Side-chain substitutions in a nanobody against an AbrB/MazE/SpoVT family protein

The target is an AbrB/MazE/SpoVT family DNA-binding domain-containing protein from Alkalihalobacterium.

Target sequence: MNVCKISNRGLITFSKKVREQLNLANGKLYSVYVYHKDKTIIIEPLLEESTHNQCVFHQGRITIPKEIRNLLNIGPNDHFIVEGIGERIFLKKEY

Starting nanobody, numbered sequentially rather than by an antibody scheme: EVQLVESGGGVVQPGGSLRLSCVASRIDYDLENVAWYRQTPGNQRDWLATISYYGSTNYADSVKGRFTVSRDNAKNTVYLQMNSLRPEDTALYYCRDRVFDYWGQGTLVTVSS

Modelled complex:
Amino acid sequence: MNVCKISNRGLITFSKKVREQLNLANGKLYSVYVYHKDKTIIIEPLLEESTHNQCVFHQGRITIPKEIRNLLNIGPNDHFIVEGIGERIFLKKEY
Amino acid sequence: EVQLVESGGGVVQPGGSLRLSCVASRIDYDLENVAWYRQTPGNQRDWLATISYYGSTNYADSVKGRFTVSRDNAKNTVYLQMNSLRPEDTALYYCRDRVFDYWGQGTLVTVSS
Repeated sequence: MNVCKISNRGLITFSKKVREQLNLANGKLYSVYVYHKDKTIIIEPLLEESTHNQCVFHQGRITIPKEIRNLLNIGPNDHFIVEGIGERIFLKKEY
Repeated sequence: EVQLVESGGGVVQPGGSLRLSCVASRIDYDLENVAWYRQTPGNQRDWLATISYYGSTNYADSVKGRFTVSRDNAKNTVYLQMNSLRPEDTALYYCRDRVFDYWGQGTLVTVSS
């Protein structure tokens, strides 16, 4: 089980395992959106059909867009269970 | 186990309008991140528009300004309003929920005189 914390600037740092599984690379763009039913954040490689919530992977980290942090009432020191499945990263808030 | 269901397709003259609807086959599944595609025989599906659960949208350049995606979460329904239709818009139109990759069977739109 991989757990990560969000900083006061919305940064999440991924473990080496998650980065290698998902072939994360510096400067690569990702789409960020929410599965509303359970509030899971989904991060995947940017596609043509993606909406405007995006992040850039840099030095093992991404920033969760402010719109999504506001939507889910995410603040600093919240923890997330991180799971990589296929090309997707799933972030579930830990309570 | 969840299928999407498109409706609202039909035959319309050039310059006309249609509104397509997308619903889920199960009452307990709320549509999440929904995209519209269209397909002509022998070609790949073309992406048209996407709407998030919270109302953010994106459009392909080919339909921007003519098509509008919207949703009514109280009715668990996503719409595609298609205006200024042209013969090249003739296609089978699909909706897809991108969270779990659920698809519909498509609704046919024919634009002809």

All structures and binding effects described here are computed predictions, not measurements.

In trial 1, once N33->A is introduced into the binder's CDR1, the predicted interaction weakens. Alanine still rests against target Y33, as asparagine does, but the surrounding contacts rearrange. Binder E32, T50 and Y53 lose hydrogen bonds, and new contacts from binder D30 and E32 to the target's H36 and K37 apparently do not compensate. The parent sequence keeps N33.

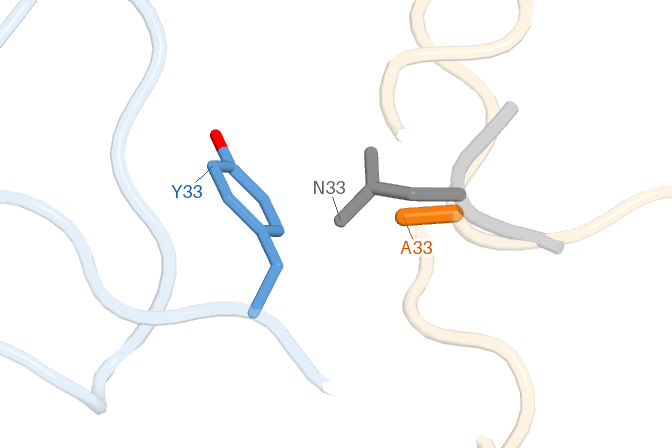
N33->A beside target Y33, with the old side chain in gray, the new one in orange and the target in blue. Each close-up shows one of several predicted models, with close polar atoms joined by dashes; the text counts only contacts that most of the models share.

Trial 2, D28->N in CDR1, is predicted to be neutral for binding. Either side chain only grazes target K37, which suggests that the charge matters little at this fringe of the interface. The substitution is not kept.

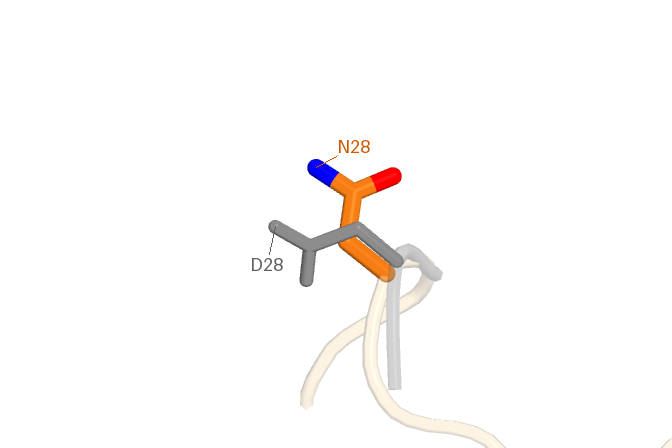
D28->N, with no target residue near enough to be drawn.

Trial 3 makes S56->D in CDR2, and the predicted outcome is a gain of affinity. Serine lies against target T51 alone, whereas aspartate also reaches target H52 and hydrogen bonds to both its side chain and its backbone. A carboxylate offers two acceptor oxygens on a short stem, which probably suits this polar loop. D56 enters the parent sequence.

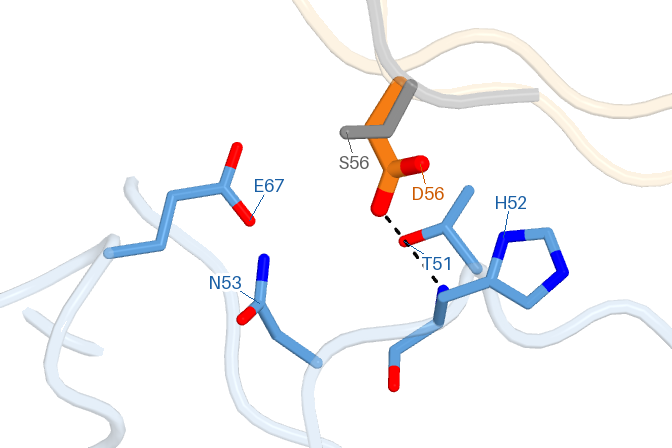
S56->D with target T51, H52, N53 and E67.

With E32->S in CDR1, in trial 4, the modelled interaction weakens greatly. Glutamate lies along target Y35 and H36 and hydrogen bonds to the H36 backbone. Serine still touches Y35 but bonds to the histidine side chain instead. The binder shifts, and its W47 and T50 lose contacts with target E48, E49 and T51. Serine seems too short to hold the original alignment, and E32 stays.

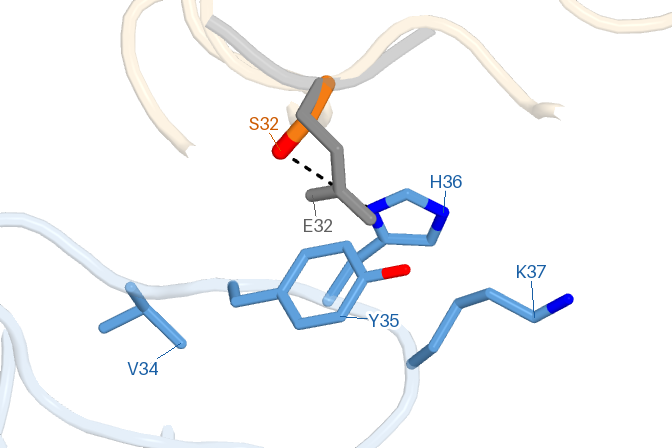
E32->S with target V34, Y35, H36 and K37.

Trial 5, Y53->I in CDR2, is predicted to be strongly unfavorable for binding. Tyrosine leans on target H36 and hydrogen bonds to it. With isoleucine the binder cannot be placed reliably, so there are no new contacts to examine. Loss of the flat ring and its hydroxyl is a plausible cause, and the substitution is discarded.

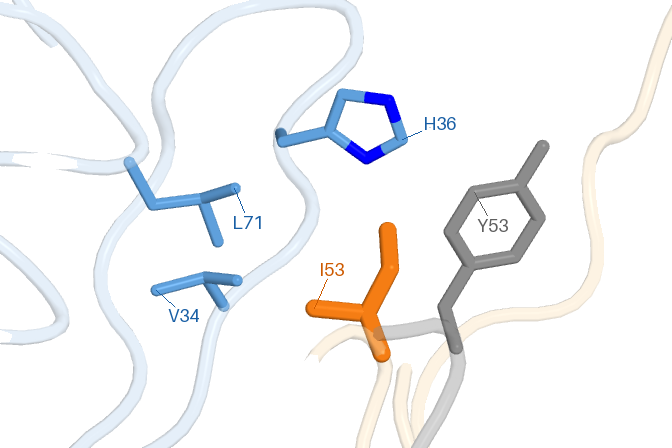
Y53->I with target V34, H36 and L71.

Trial 6 combines Y53->L in CDR2 with V99->E in CDR3, and the predicted outcome is a large loss of affinity. No dependable model of the complex emerges. Leucine cannot make tyrosine's hydrogen bond to target H36, while glutamate would put a charge where valine meets the largely nonpolar side chains of target Y35 and I42. Either change could be responsible, and neither is kept.

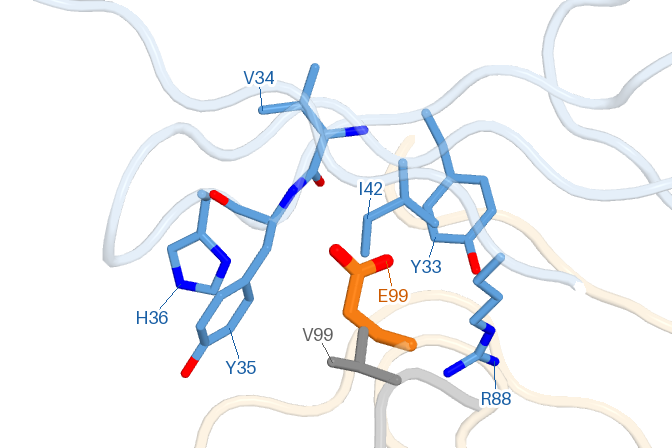
V99->E with target Y33, Y35, I42 and R88 among its neighbors.

Once N33->M is introduced in trial 7, the predicted interaction strengthens. Methionine keeps this CDR1 position against target Y33 and extends to target T51, so its long, flexible, nonpolar chain may fill space that asparagine and alanine leave open. Elsewhere, binder Y37 gains packing and binder R98 a salt bridge with target E49, although binder V99 parts from target I42. M33 joins D56 in the parent sequence.

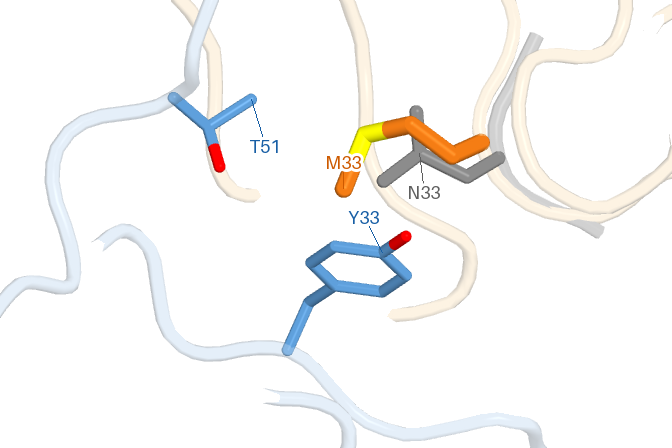
N33->M with target Y33 and T51.

Trial 8 pairs Y53->L with R96->S in CDR3, and the computed effect on binding is strongly unfavorable. The pair removes both the ring that meets target H36 and a salt bridge to target E49, and the binder has no trustworthy placement. The cost of losing the arginine cannot be separated from that of losing the tyrosine. Both original residues remain.

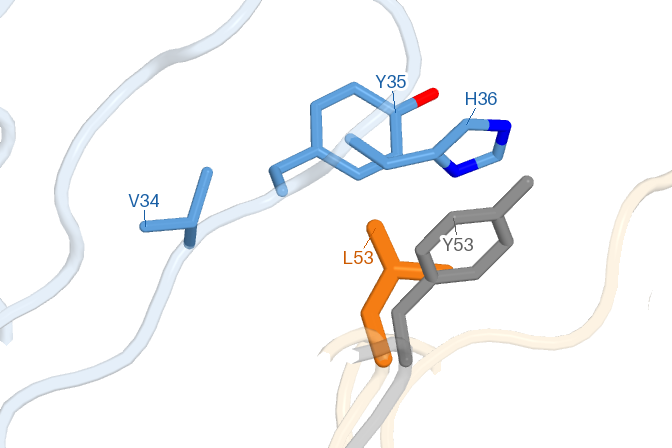
Y53->L, laid onto the earlier design's pose, with target V34, Y35 and H36.

For trial 9, D56->H in CDR2, the predicted outcome is a loss of affinity. In the current parent sequence, aspartate hydrogen bonds to target T51 and N53 and to the backbone of target H52 and N53. Histidine stays against the loop but trades this network for a bond to target E67, while binder M33 loses touch with target T51. The new bond appears to be a poor exchange, and D56 stays.

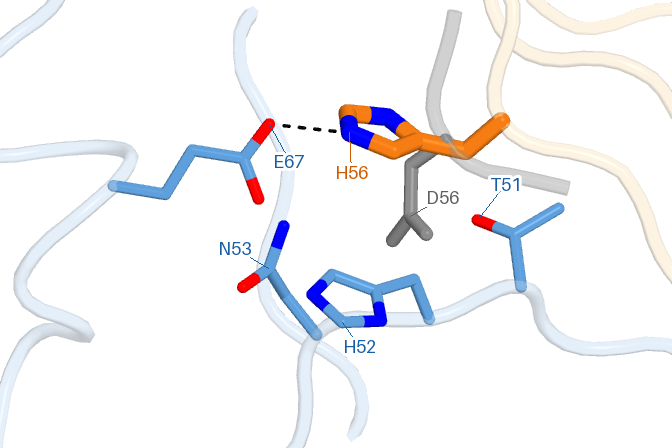
D56->H with target T51, H52, N53 and E67.

When trial 10 introduces D56->Y, the modelled interaction weakens. Tyrosine lies against target H52 and E67 but makes none of aspartate's hydrogen bonds. Taken with serine and histidine, this suggests that the loop rewards a compact set of acceptors more than added surface. The parent sequence is unchanged.

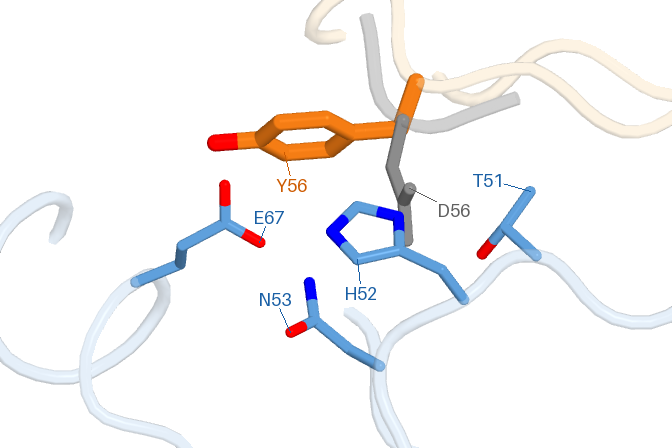
D56->Y with target T51, H52, N53 and E67.

Trial 11, Y54->D in CDR2, is predicted to be highly unfavorable for binding. The tyrosine spans target V34, H36 and L71, whereas aspartate touches only L71, and binder D56 also loses a hydrogen bond to target N53. A small charged group is probably a poor cover for this mostly hydrophobic patch, however well it serves two positions away. Y54 is retained.

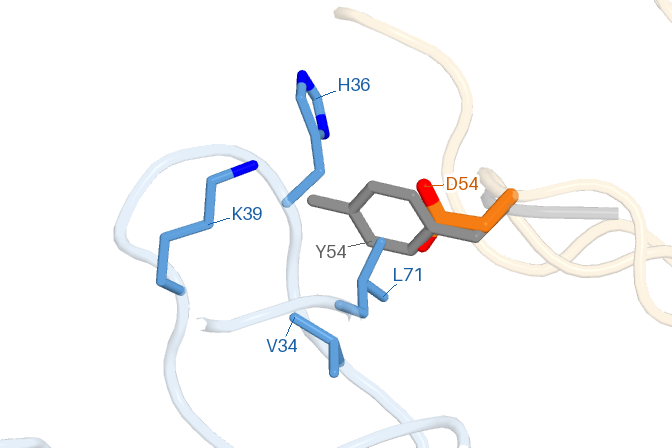
Y54->D with target V34, H36, K39 and L71.

Trial 12 makes I51->S in CDR2, and the prediction is essentially no change in affinity. Isoleucine only brushes target T51 and serine makes no consistent contact, so there seems to be little at the interface to lose. The substitution is not carried forward.

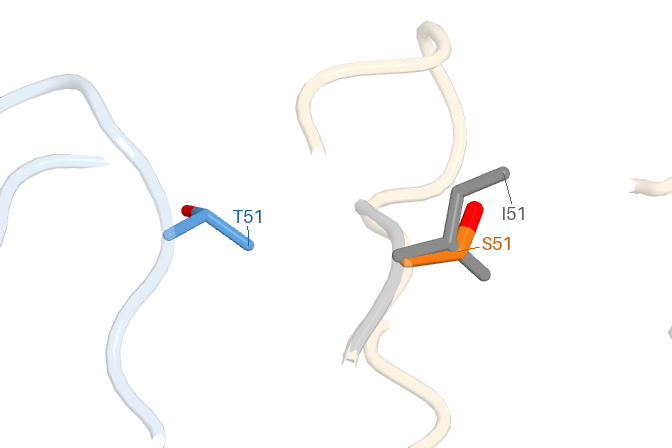
I51->S beside target T51.

With N58->Y in CDR2, in trial 13, the predicted interaction weakens sharply. Asparagine hydrogen bonds to the backbone of target E48 and S50 and touches target H52, and tyrosine preserves only the H52 contact. Binder M33, Y37 and W47 also lose packing along the same loop, and binder D56 ends up near the like charge of target E67. The ring is probably too bulky for a site that fits a small amide, and N58 stays.

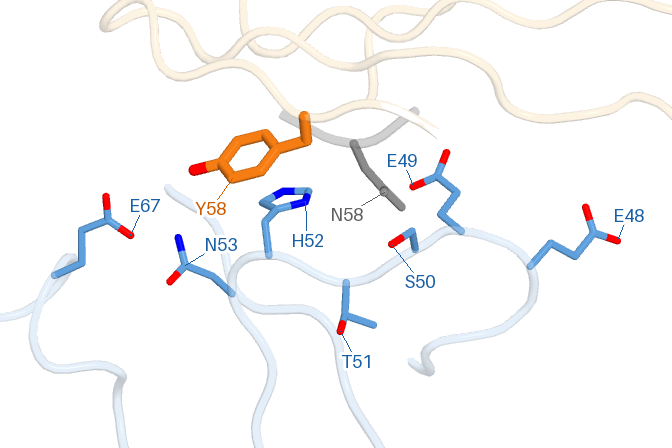
N58->Y with target E48 through N53 and E67.

Trial 14, E32->Q in CDR1, is computed to be neutral for binding. Glutamine gives up some contact with target H36 but keeps the bond to its backbone and the packing against target Y35. Set beside the serine result, this implies that length and hydrogen bonding matter more here than charge. The parent sequence keeps E32.

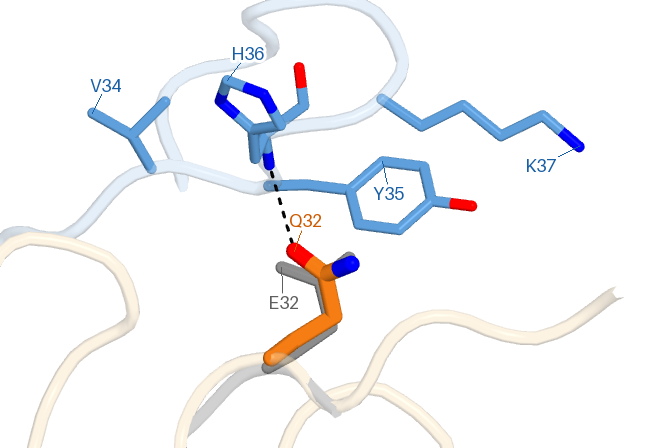
E32->Q with target V34, Y35, H36 and K37.

Trial 15 combines D30->N in CDR1 with V99->L in CDR3, and the predicted outcome is a gain of affinity. Asparagine gives up aspartate's contacts with target H36 and finds no regular partner. Leucine keeps the backbone hydrogen bond to target R88 and reaches target Y35 and I42, which valine no longer does in the parent sequence. Better hydrophobic packing is a reasonable explanation, but neither substitution is tested alone. Both are carried forward.

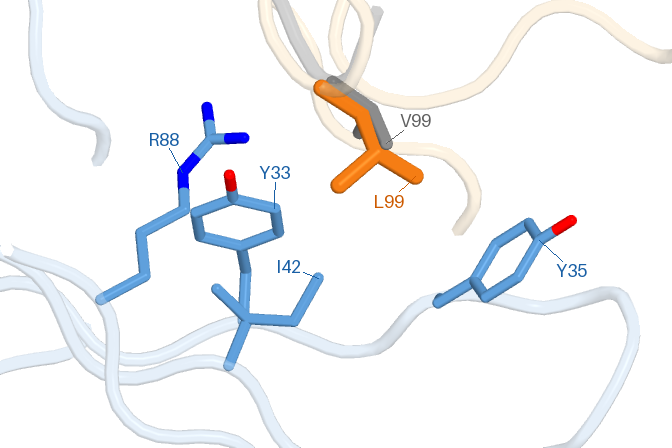
V99->L with target Y33, Y35, I42 and R88.

Once F100->M is introduced into CDR3 in trial 16, the modelled interaction weakens. Phenylalanine sits against target Y35, whereas methionine makes no lasting contact, and neighboring binder L99 loses its hold on target I42. The rigid ring may both pair with the target tyrosine and brace the binder loop. F100 remains.

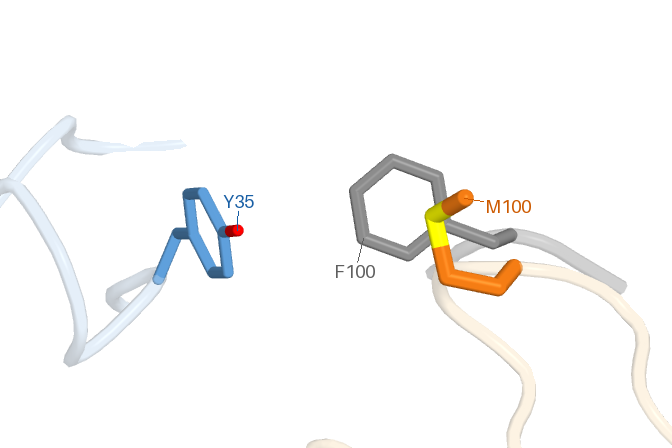
F100->M beside target Y35.

Trial 17, Y53->R in CDR2, is predicted to be strongly unfavorable for binding. Tyrosine supplies packing and a hydrogen bond at target H36, and the arginine variant yields no reliable arrangement of the complex. A long, charged hydrogen bond donor thus seems no better a replacement for the ring than an aliphatic side chain. Y53 is kept.

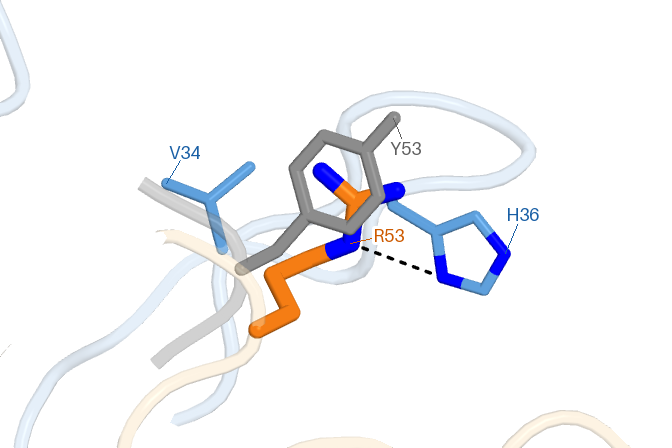
Y53->R with target V34 and H36.

The best design overall carries D30->N, N33->M, S56->D and V99->L. It is predicted to bind far better than the starting nanobody, and its interface is modelled with confidence.

Final sequence: EVQLVESGGGVVQPGGSLRLSCVASRIDYNLEMVAWYRQTPGNQRDWLATISYYGDTNYADSVKGRFTVSRDNAKNTVYLQMNSLRPEDTALYYCRDRLFDYWGQGTLVTVSS

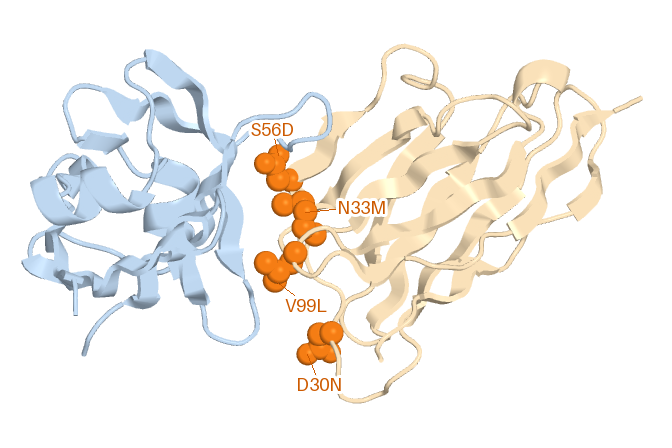
The final complex, with the target in pale blue, the binder in pale orange and the side chains that differ from the start as orange spheres.

The predictions favor a binder that serves two kinds of target surface. The first, formed by target Y33 through H36 with I42 and L71, takes mainly aromatic and nonpolar side chains. Here the binder does best with tyrosines at 53 and 54, phenylalanine at 100, methionine at 33 and leucine at 99, the last supported only together with asparagine at 30. Binder position 32 needs a long polar residue, glutamate or glutamine, that reaches the backbone of target H36.

The second surface, the target loop from E48 to N53, favors compact hydrogen bonding groups, namely aspartate at binder position 56 and asparagine at 58. Binder R96 and R98 form salt bridges with target E49, which binder Y37, W47 and T50 also contact, although none of these is tested alone. Binder positions 28 and 51 tolerate the changes tried. The predictions argue against rings at 56 or 58, very short side chains at 32 or 33, and giving up the aromatic residues at 53, 54 or 100.